The starting design is an 87-residue minibinder that lays three helices against an Xre family transcriptional regulator from Monoglobus pectinilyticus.

Target sequence: MINKNNQQIIKTVLSEILLSKRKEYKLTQEAMAHKCHITCRSYVNLENAVSIPSTPTFINILIICDIDPGEFIKKLKNAGDYT

Starting design: SSEWFKELKRNLKIAIRALEKIIEKLEEEEEEEGSESVRESLKKAKKMKSRVKDFRDELEGDEPDEEDEDEEELEKYWEKRLKELIN

In silico complex, binder last:
Amino acid sequence: MINKNNQQIIKTVLSEILLSKRKEYKLTQEAMAHKCHITCRSYVNLENAVSIPSTPTFINILIICDIDPGEFIKKLKNAGDYT
Amino acid sequence: SSEWFKELKRNLKIAIRALEKIIEKLEEEEEEEGSESVRESLKKAKKMKSRVKDFRDELEGDEPDEEDEDEEELEKYWEKRLKELIN
């Protein structure tokens, strides 16, 4: 069960995971955006927790970056404990 | 934000259906010719399906009942997108 009102938590967790993956891949933000098939501006906004992606874009990123769903959900739940 | 999760669950459901169609076609191709390229594509598609299903299961609570005309368009989007990612 995920707190449905925590857009900021979603932005923050995705931002952390994207930064970690980009450093693992040793890519620039521009190269990462190309890998994810989005514009560089859109990627930078995601990595800085400025925006929440559309759900198709989110799923594409999960697949492209091989993000572990269990790890993502665990981070969301942990971040929501303070509410 | 509850709309975002509703749309996420909807997209996960449809992406899984699209992957099932892709896998079915790849299994037919494997039986006909069995190339290494087809076999590798089948492995990728099955891994993607497993990952997407795991995420759906982590989110699964009450399933939305809303069906509309956009499901067909969304399914075409996912079929195209997933084929691209598999290759």

All structures here are computed, and the effect of each swap is inferred from prediction rather than measured.

On the binder's first helix, W4 nestles among target I10, I52, T55 and F58 and hydrogen bonds to the backbone of P53. Binder L8 and L12 cover target I59, while binder E7 and N11 meet target T55. The second helix places M48 and V52 on target I63, pairs R51 with target D66, and rests F55 against target L62, P69 and F72. The third brings Y77, W78, R81 and L85 to the target surface around P56, N60 and I64. Each variant is made from, and compared with, the best design so far, called the reference.

## Variant 1: R51K

Following R51K, predicted binding to the target is essentially unaltered. Lysine preserves the salt bridge that the binder's arginine makes with target D66, and also packs against that residue. Either long, positively charged side chain appears to serve, and the starting design remains the reference.

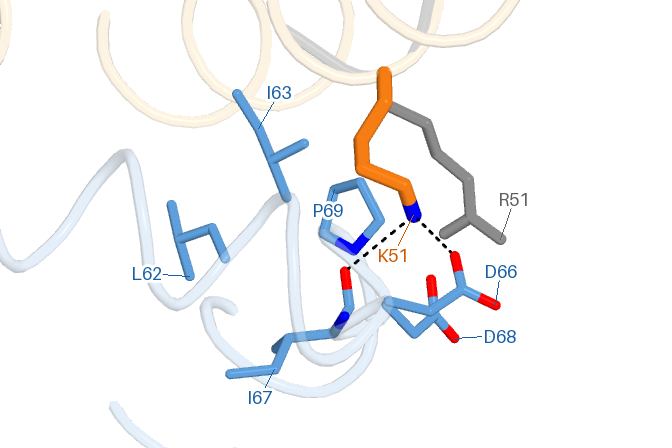
R51K near target L62, D66 and P69, with the old side chain in gray, the new one in orange and target residues in blue. Throughout, dashed lines are the polar contacts of just the one model drawn; the text counts only contacts that most of the models share.

## Variant 2: S1M+R51N

After S1M+R51N, the binder is expected to lose affinity relative to the reference. At the N-terminus, where serine only grazes target N6, methionine reaches target N6, Q7 and I52. Binder N51 offers target D66 a neutral hydrogen bond in place of the salt bridge, and binder R81 loses its hydrogen bond to target N60. The missing charge pair may outweigh the added packing, although neither swap is tested alone.

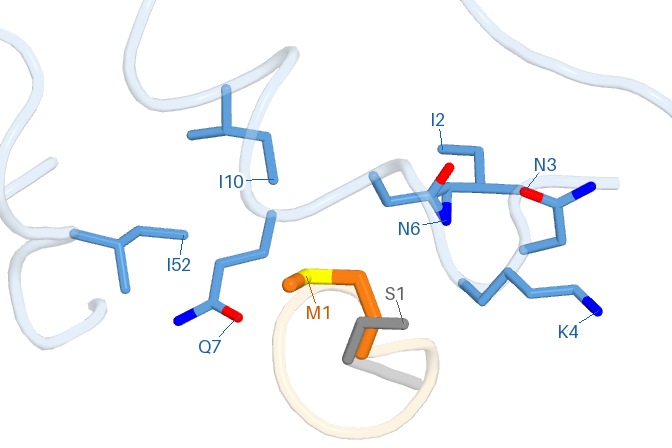
S1M beside target N6, Q7 and I52.

## Variant 3: W4L+R51A

The predicted call for W4L+R51A is a large loss. The variant cannot be placed reliably on the target, so its contacts are unknown. Leucine lacks both tryptophan's broad ring and the NH that can bond to target P53, while alanine cannot pair with target D66. Weakening two separate anchors at once is a plausible cause.

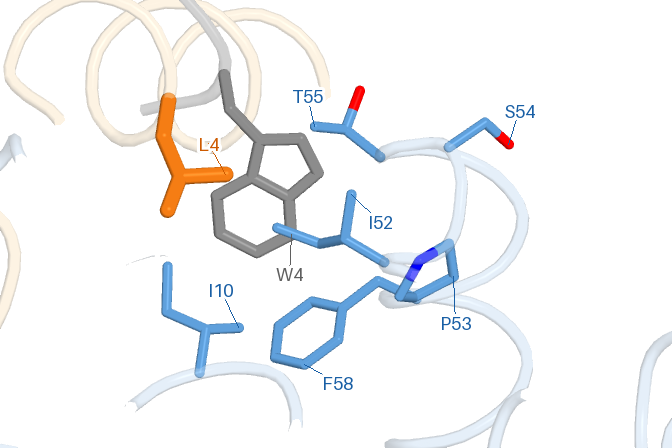
W4L, overlaid on the earlier design's pose, among target I10, I52, P53, T55 and F58.

## Variant 4: E7L+R51Y

With E7L+R51Y, modelled binding is reduced. Binder Y51 packs against target L62, I63 and P69 and hydrogen bonds to the backbone of L62 and I67, but gives up the D66 salt bridge. Binder L7 hardly reaches target T55, on which the glutamate rests. Nearby, binder W4 loses its bond to target P53 and its contact with T55, and binder N11 merely packs on T55 instead of bonding to it. The tyrosine's new contacts apparently do not offset these losses.

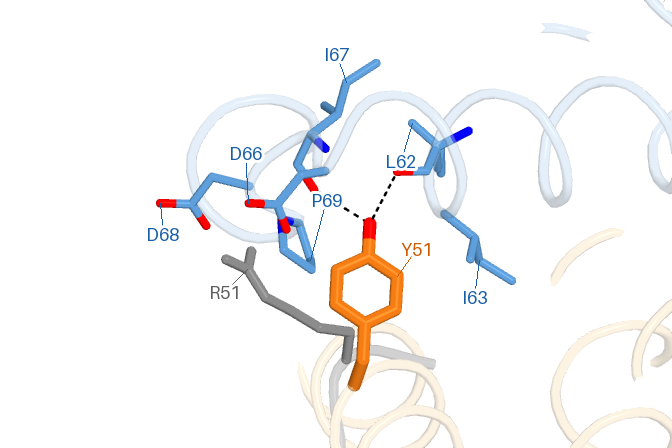
R51Y beside target L62, I63, D66, I67 and P69.

## Variant 5: E7R+L85A

E7R+L85A is predicted to leave the binder with less affinity than the reference. Arginine, like leucine before it, makes little contact with target T55, and again binder W4 slips off that residue and binder N11 loses its hydrogen bond to it. On the third helix, A85 is too short to cover target I64, and binder R81 no longer bonds to target N60. Either region could account for the decline.

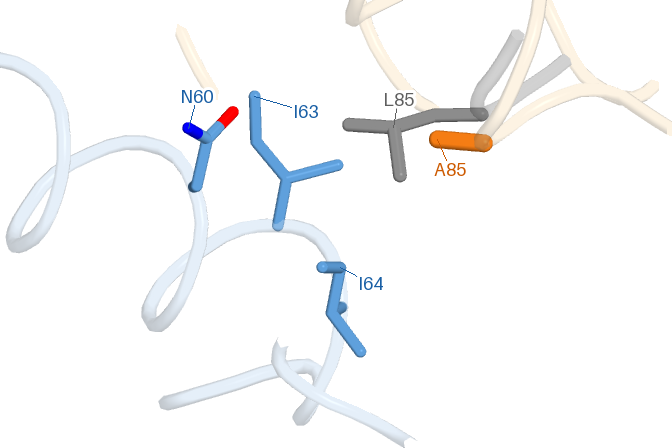
L85A near target N60, I63 and I64.

## Variant 6: K47R+L82K

The computed call for K47R+L82K is a large loss. Binder K47 and L82 only brush target D66 and I63, respectively, and neither replacement holds a steady contact. The hydrogen bond from binder R81 to target N60 also disappears. These modest changes do not explain so large a drop. One possibility is that L82 supports the binder's own helical packing, a role poorly suited to a charged residue.

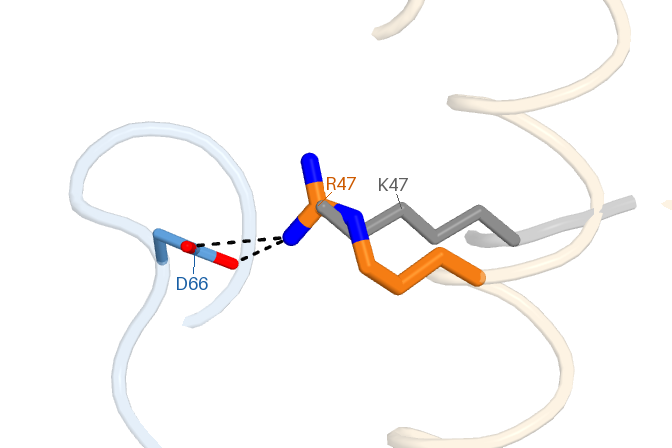
K47R beside target D66.

## Variant 7: W4F

Following W4F, predicted binding is reduced. Phenylalanine still packs against target I10, I52 and F58, but it loses T55 and has no ring NH to offer the backbone of P53. Binder N11 also loses its hydrogen bond to target T55, and a new salt bridge between binder K47 and target D66 does not make up the difference. This single swap suggests that the site rewards tryptophan's size and hydrogen bonding beyond aromatic character alone.

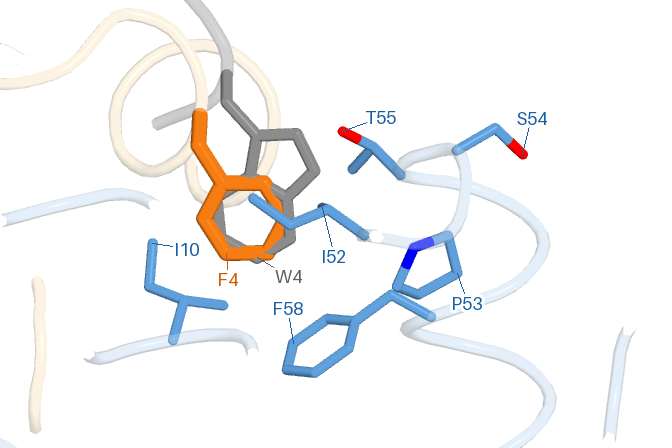
W4F among target I10, I52, P53, T55 and F58.

## Variant 8: E84D

After E84D, the binder is expected to match the reference in affinity. Neither acid at this third-helix position contacts the target steadily, so shortening the side chain while keeping its charge probably disturbs little. Binder E58 picks up a contact with target G70, without evident benefit, and the swap is not retained.

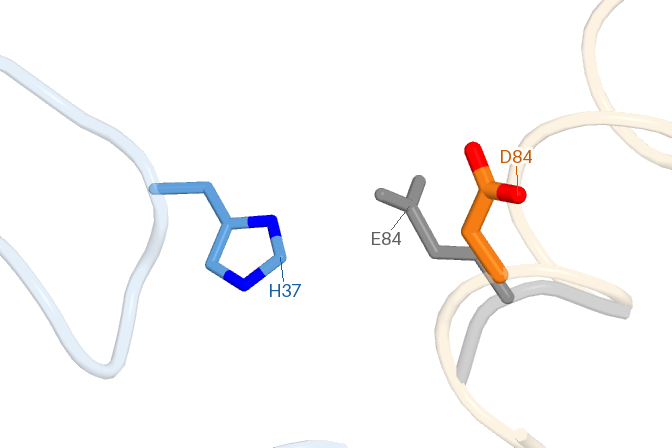
E84D with nearby target H37.

## Variant 9: F55K

For F55K, the prediction is a large loss, with no dependable binding pose. The binder's phenylalanine lies against a nonpolar patch formed by target L62, P69 and F72. Lysine would bring a charge to that patch, and the cost of removing it from water is a likely reason for the result.

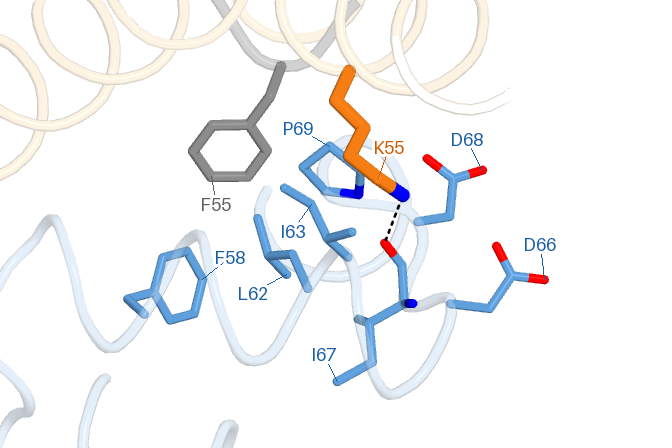
F55K near target F58, L62 and P69.

## Variant 10: L74R

With L74R, modelled binding is enhanced. Neither leucine nor arginine at this third-helix position makes steady contact with the target, and the one interface change is that binder L59 leaves target I73. The contacts therefore do not explain the gain, which may arise indirectly through the fold or surface charge of this acid-rich binder. The variant becomes the reference.

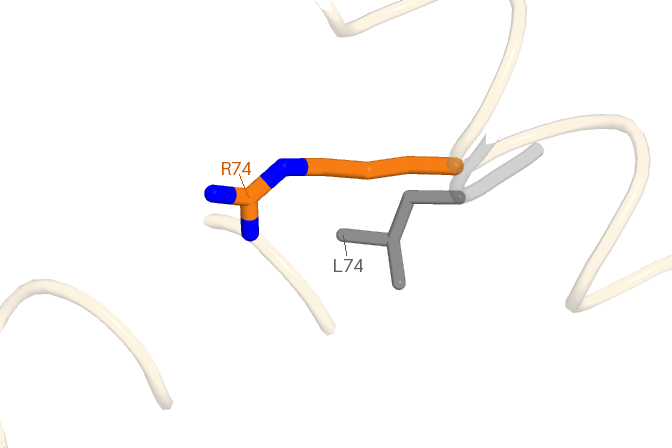
L74R, with no target residue close enough to be drawn.

## Variant 11: W4N+R81T

After W4N+R81T, the binder is predicted to fall far below the reference in affinity, and its position on the target becomes uncertain. The small, polar asparagine is a poor substitute for a ring packed among target I10, I52 and F58. Threonine is probably too short to reproduce the contact of binder R81 with target N60. The result fits the other replacements of W4, though the two swaps cannot be separated.

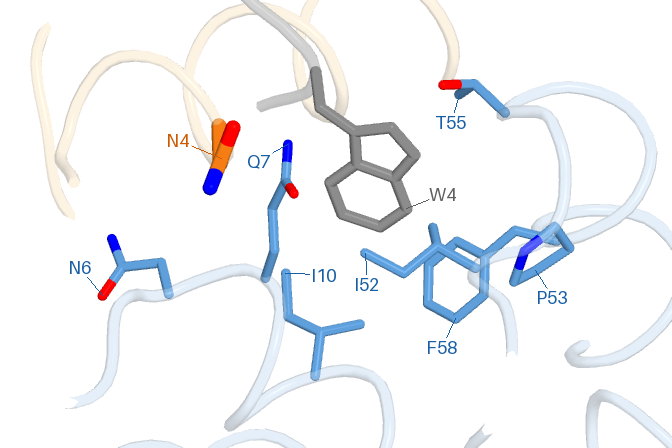
W4N, with target I10, I52, P53, T55 and F58 drawn.

## Variant 12: E7D+E58L

The predicted call for E7D+E58L is a gain. Binder D7 keeps the packing on target T55 and adds a hydrogen bond, suggesting that the shorter acid holds its carboxylate at a better distance from the threonine. Binder L58 touches target P69 and I73, as the glutamate does in the reference, but offers these nonpolar residues an uncharged surface. Either swap could be responsible, and both pass into the new reference.

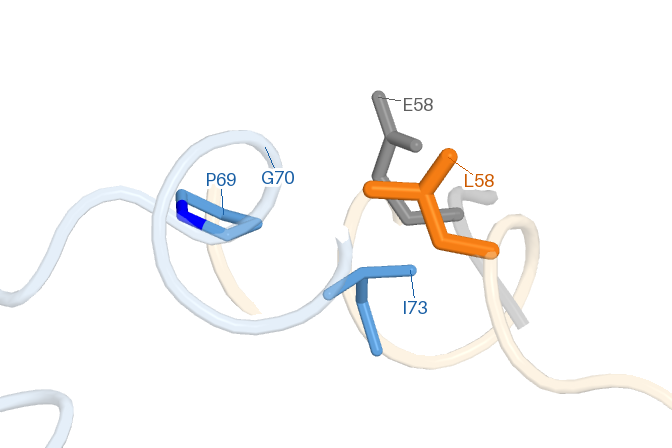
E58L beside target P69, G70 and I73.

## Variant 13: N11D

Following N11D, computed binding is reduced. Aspartate retains the asparagine's hydrogen bond to target T55, but binder D7 loses its own. The two acids now sit one helical turn apart, where they may repel each other or compete for the threonine hydroxyl. A neutral amide, able both to donate and to accept hydrogen bonds, seems the better companion for D7.

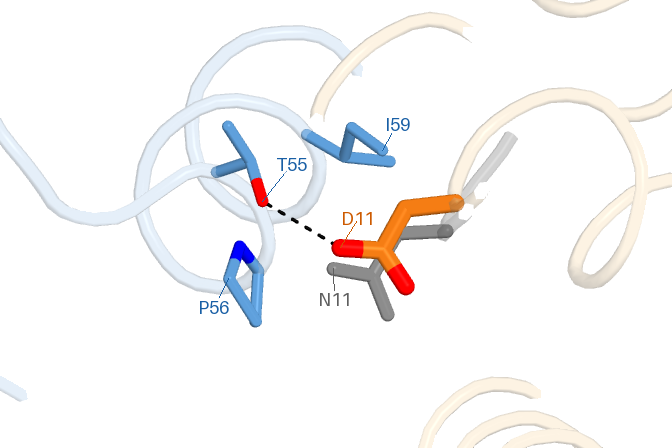
N11D beside target T55, P56 and I59.

## Variant 14: E60Q+L82E

E60Q+L82E is expected to cost affinity relative to the reference. Neutralizing the binder's loop residue E60 removes its salt bridge with target K77, and binder E82 loses the leucine's light touch on target I63. Binder R81 and F5 also lose contacts with target H37 and I2, respectively, while a little packing is gained on target P56 and I73. The broken salt bridge may matter, as may the charge again placed at binder position 82.

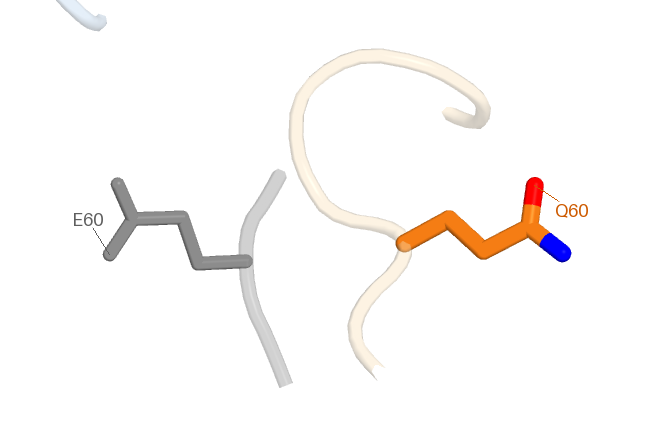
E60Q, with the old binder overlaid on the new pose and no target residue near enough to be drawn.

## Variant 15: F55L+L58K

The modelled call for F55L+L58K is a gain. Binder L55 keeps target P69 but gives up L62 and F72, and binder K58 lies along target P69 and G70, leaving I73. Elsewhere, binder R51 now packs on target L62 and binder N11 on target P56, while binder F5 trades target I2 for L76.

A smaller residue at binder position 55 may let the helices settle differently while keeping the nonpolar character that F55K removes. Lysine's hydrocarbon stem may be enough for packing at position 58. Neither swap is isolated, and both are carried into the reference.

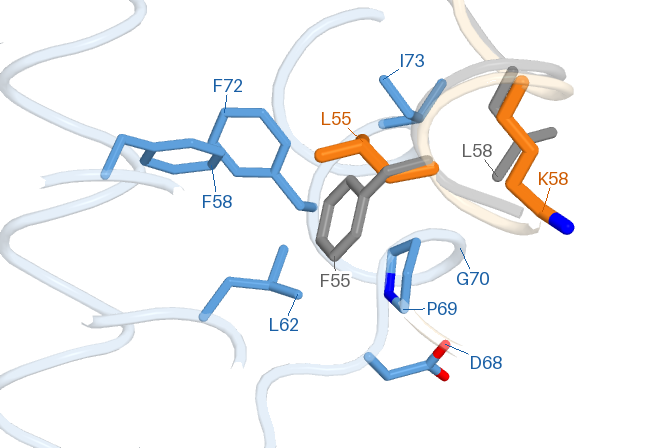
F55L+L58K near target L62, P69, G70, F72 and I73.

## Variant 16: S1P+L8K

Following S1P+L8K, predicted binding is greatly reduced. Proline loses the serine's faint contacts with target N5, N6 and Q7. Binder K8 still packs on target T55, F58 and I59 and even hydrogen bonds to T55, but it brings a charge into a largely hydrophobic site. Binder W4 loses its bond to target P53 and its packing on T55, and binder F5 leaves target I10. The lysine is the likelier cause, although proline may contribute.

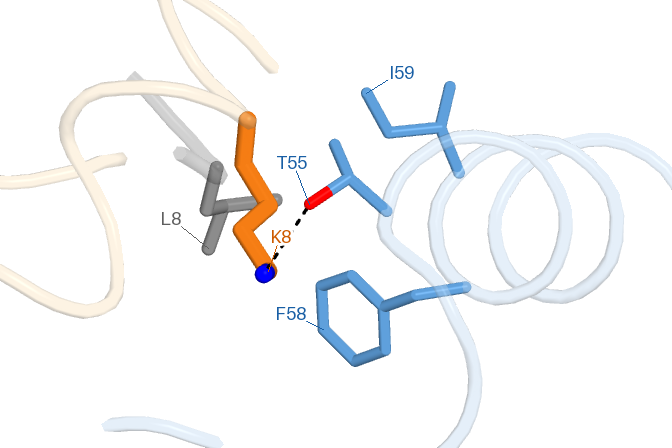
L8K against target T55, F58 and I59.

## The resulting design

The best design overall is variant 15, which differs from the start by E7D+F55L+E58K+L74R. It is predicted to bind far better than the starting design, and its interface is modelled with confidence.

Final sequence: SSEWFKDLKRNLKIAIRALEKIIEKLEEEEEEEGSESVRESLKKAKKMKSRVKDLRDKLEGDEPDEEDEDEEEREKYWEKRLKELIN

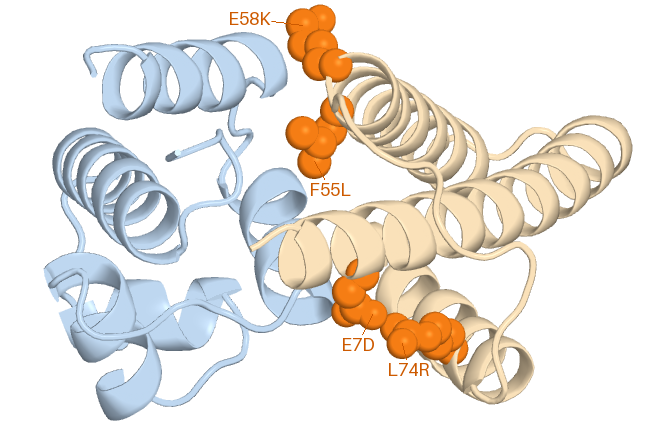
The whole final complex, with the target in pale blue, the binder in pale orange and side chains that differ from the start as orange spheres.

## What the target wants from a binder

The predictions favor a hydrophobic center bordered by well-placed polar groups. On the binder's first helix, tryptophan at position 4 fills the site around target I10, I52 and F58 and bonds to the P53 backbone, while L8 and L12 cover target I59. Target T55 is well served by a short acid at binder position 7 together with a neutral amide at 11.

On the second helix, M48 and V52 cover target I63, and either arginine or lysine at position 51 pairs with target D66. Binder position 55 calls for a nonpolar side chain against target P69, with leucine sufficient alongside K58. The final model also pairs binder K47 with target D66 and binder E60 with target K77. On the third helix, Y77, W78 and R81 gather around target P56 and N60, and L85 covers target I63 and I64. Arginine is favored over leucine at binder position 74, for reasons the contacts do not reveal.

The predictions argue against shrinking binder W4, placing lysine at position 55, or adding an acid at 11 beside D7. Less certainly, because the evidence comes from paired swaps, they also disfavor a charge at binder position 8 or 82, leucine or arginine at 7, and loss of the positive charge at 51.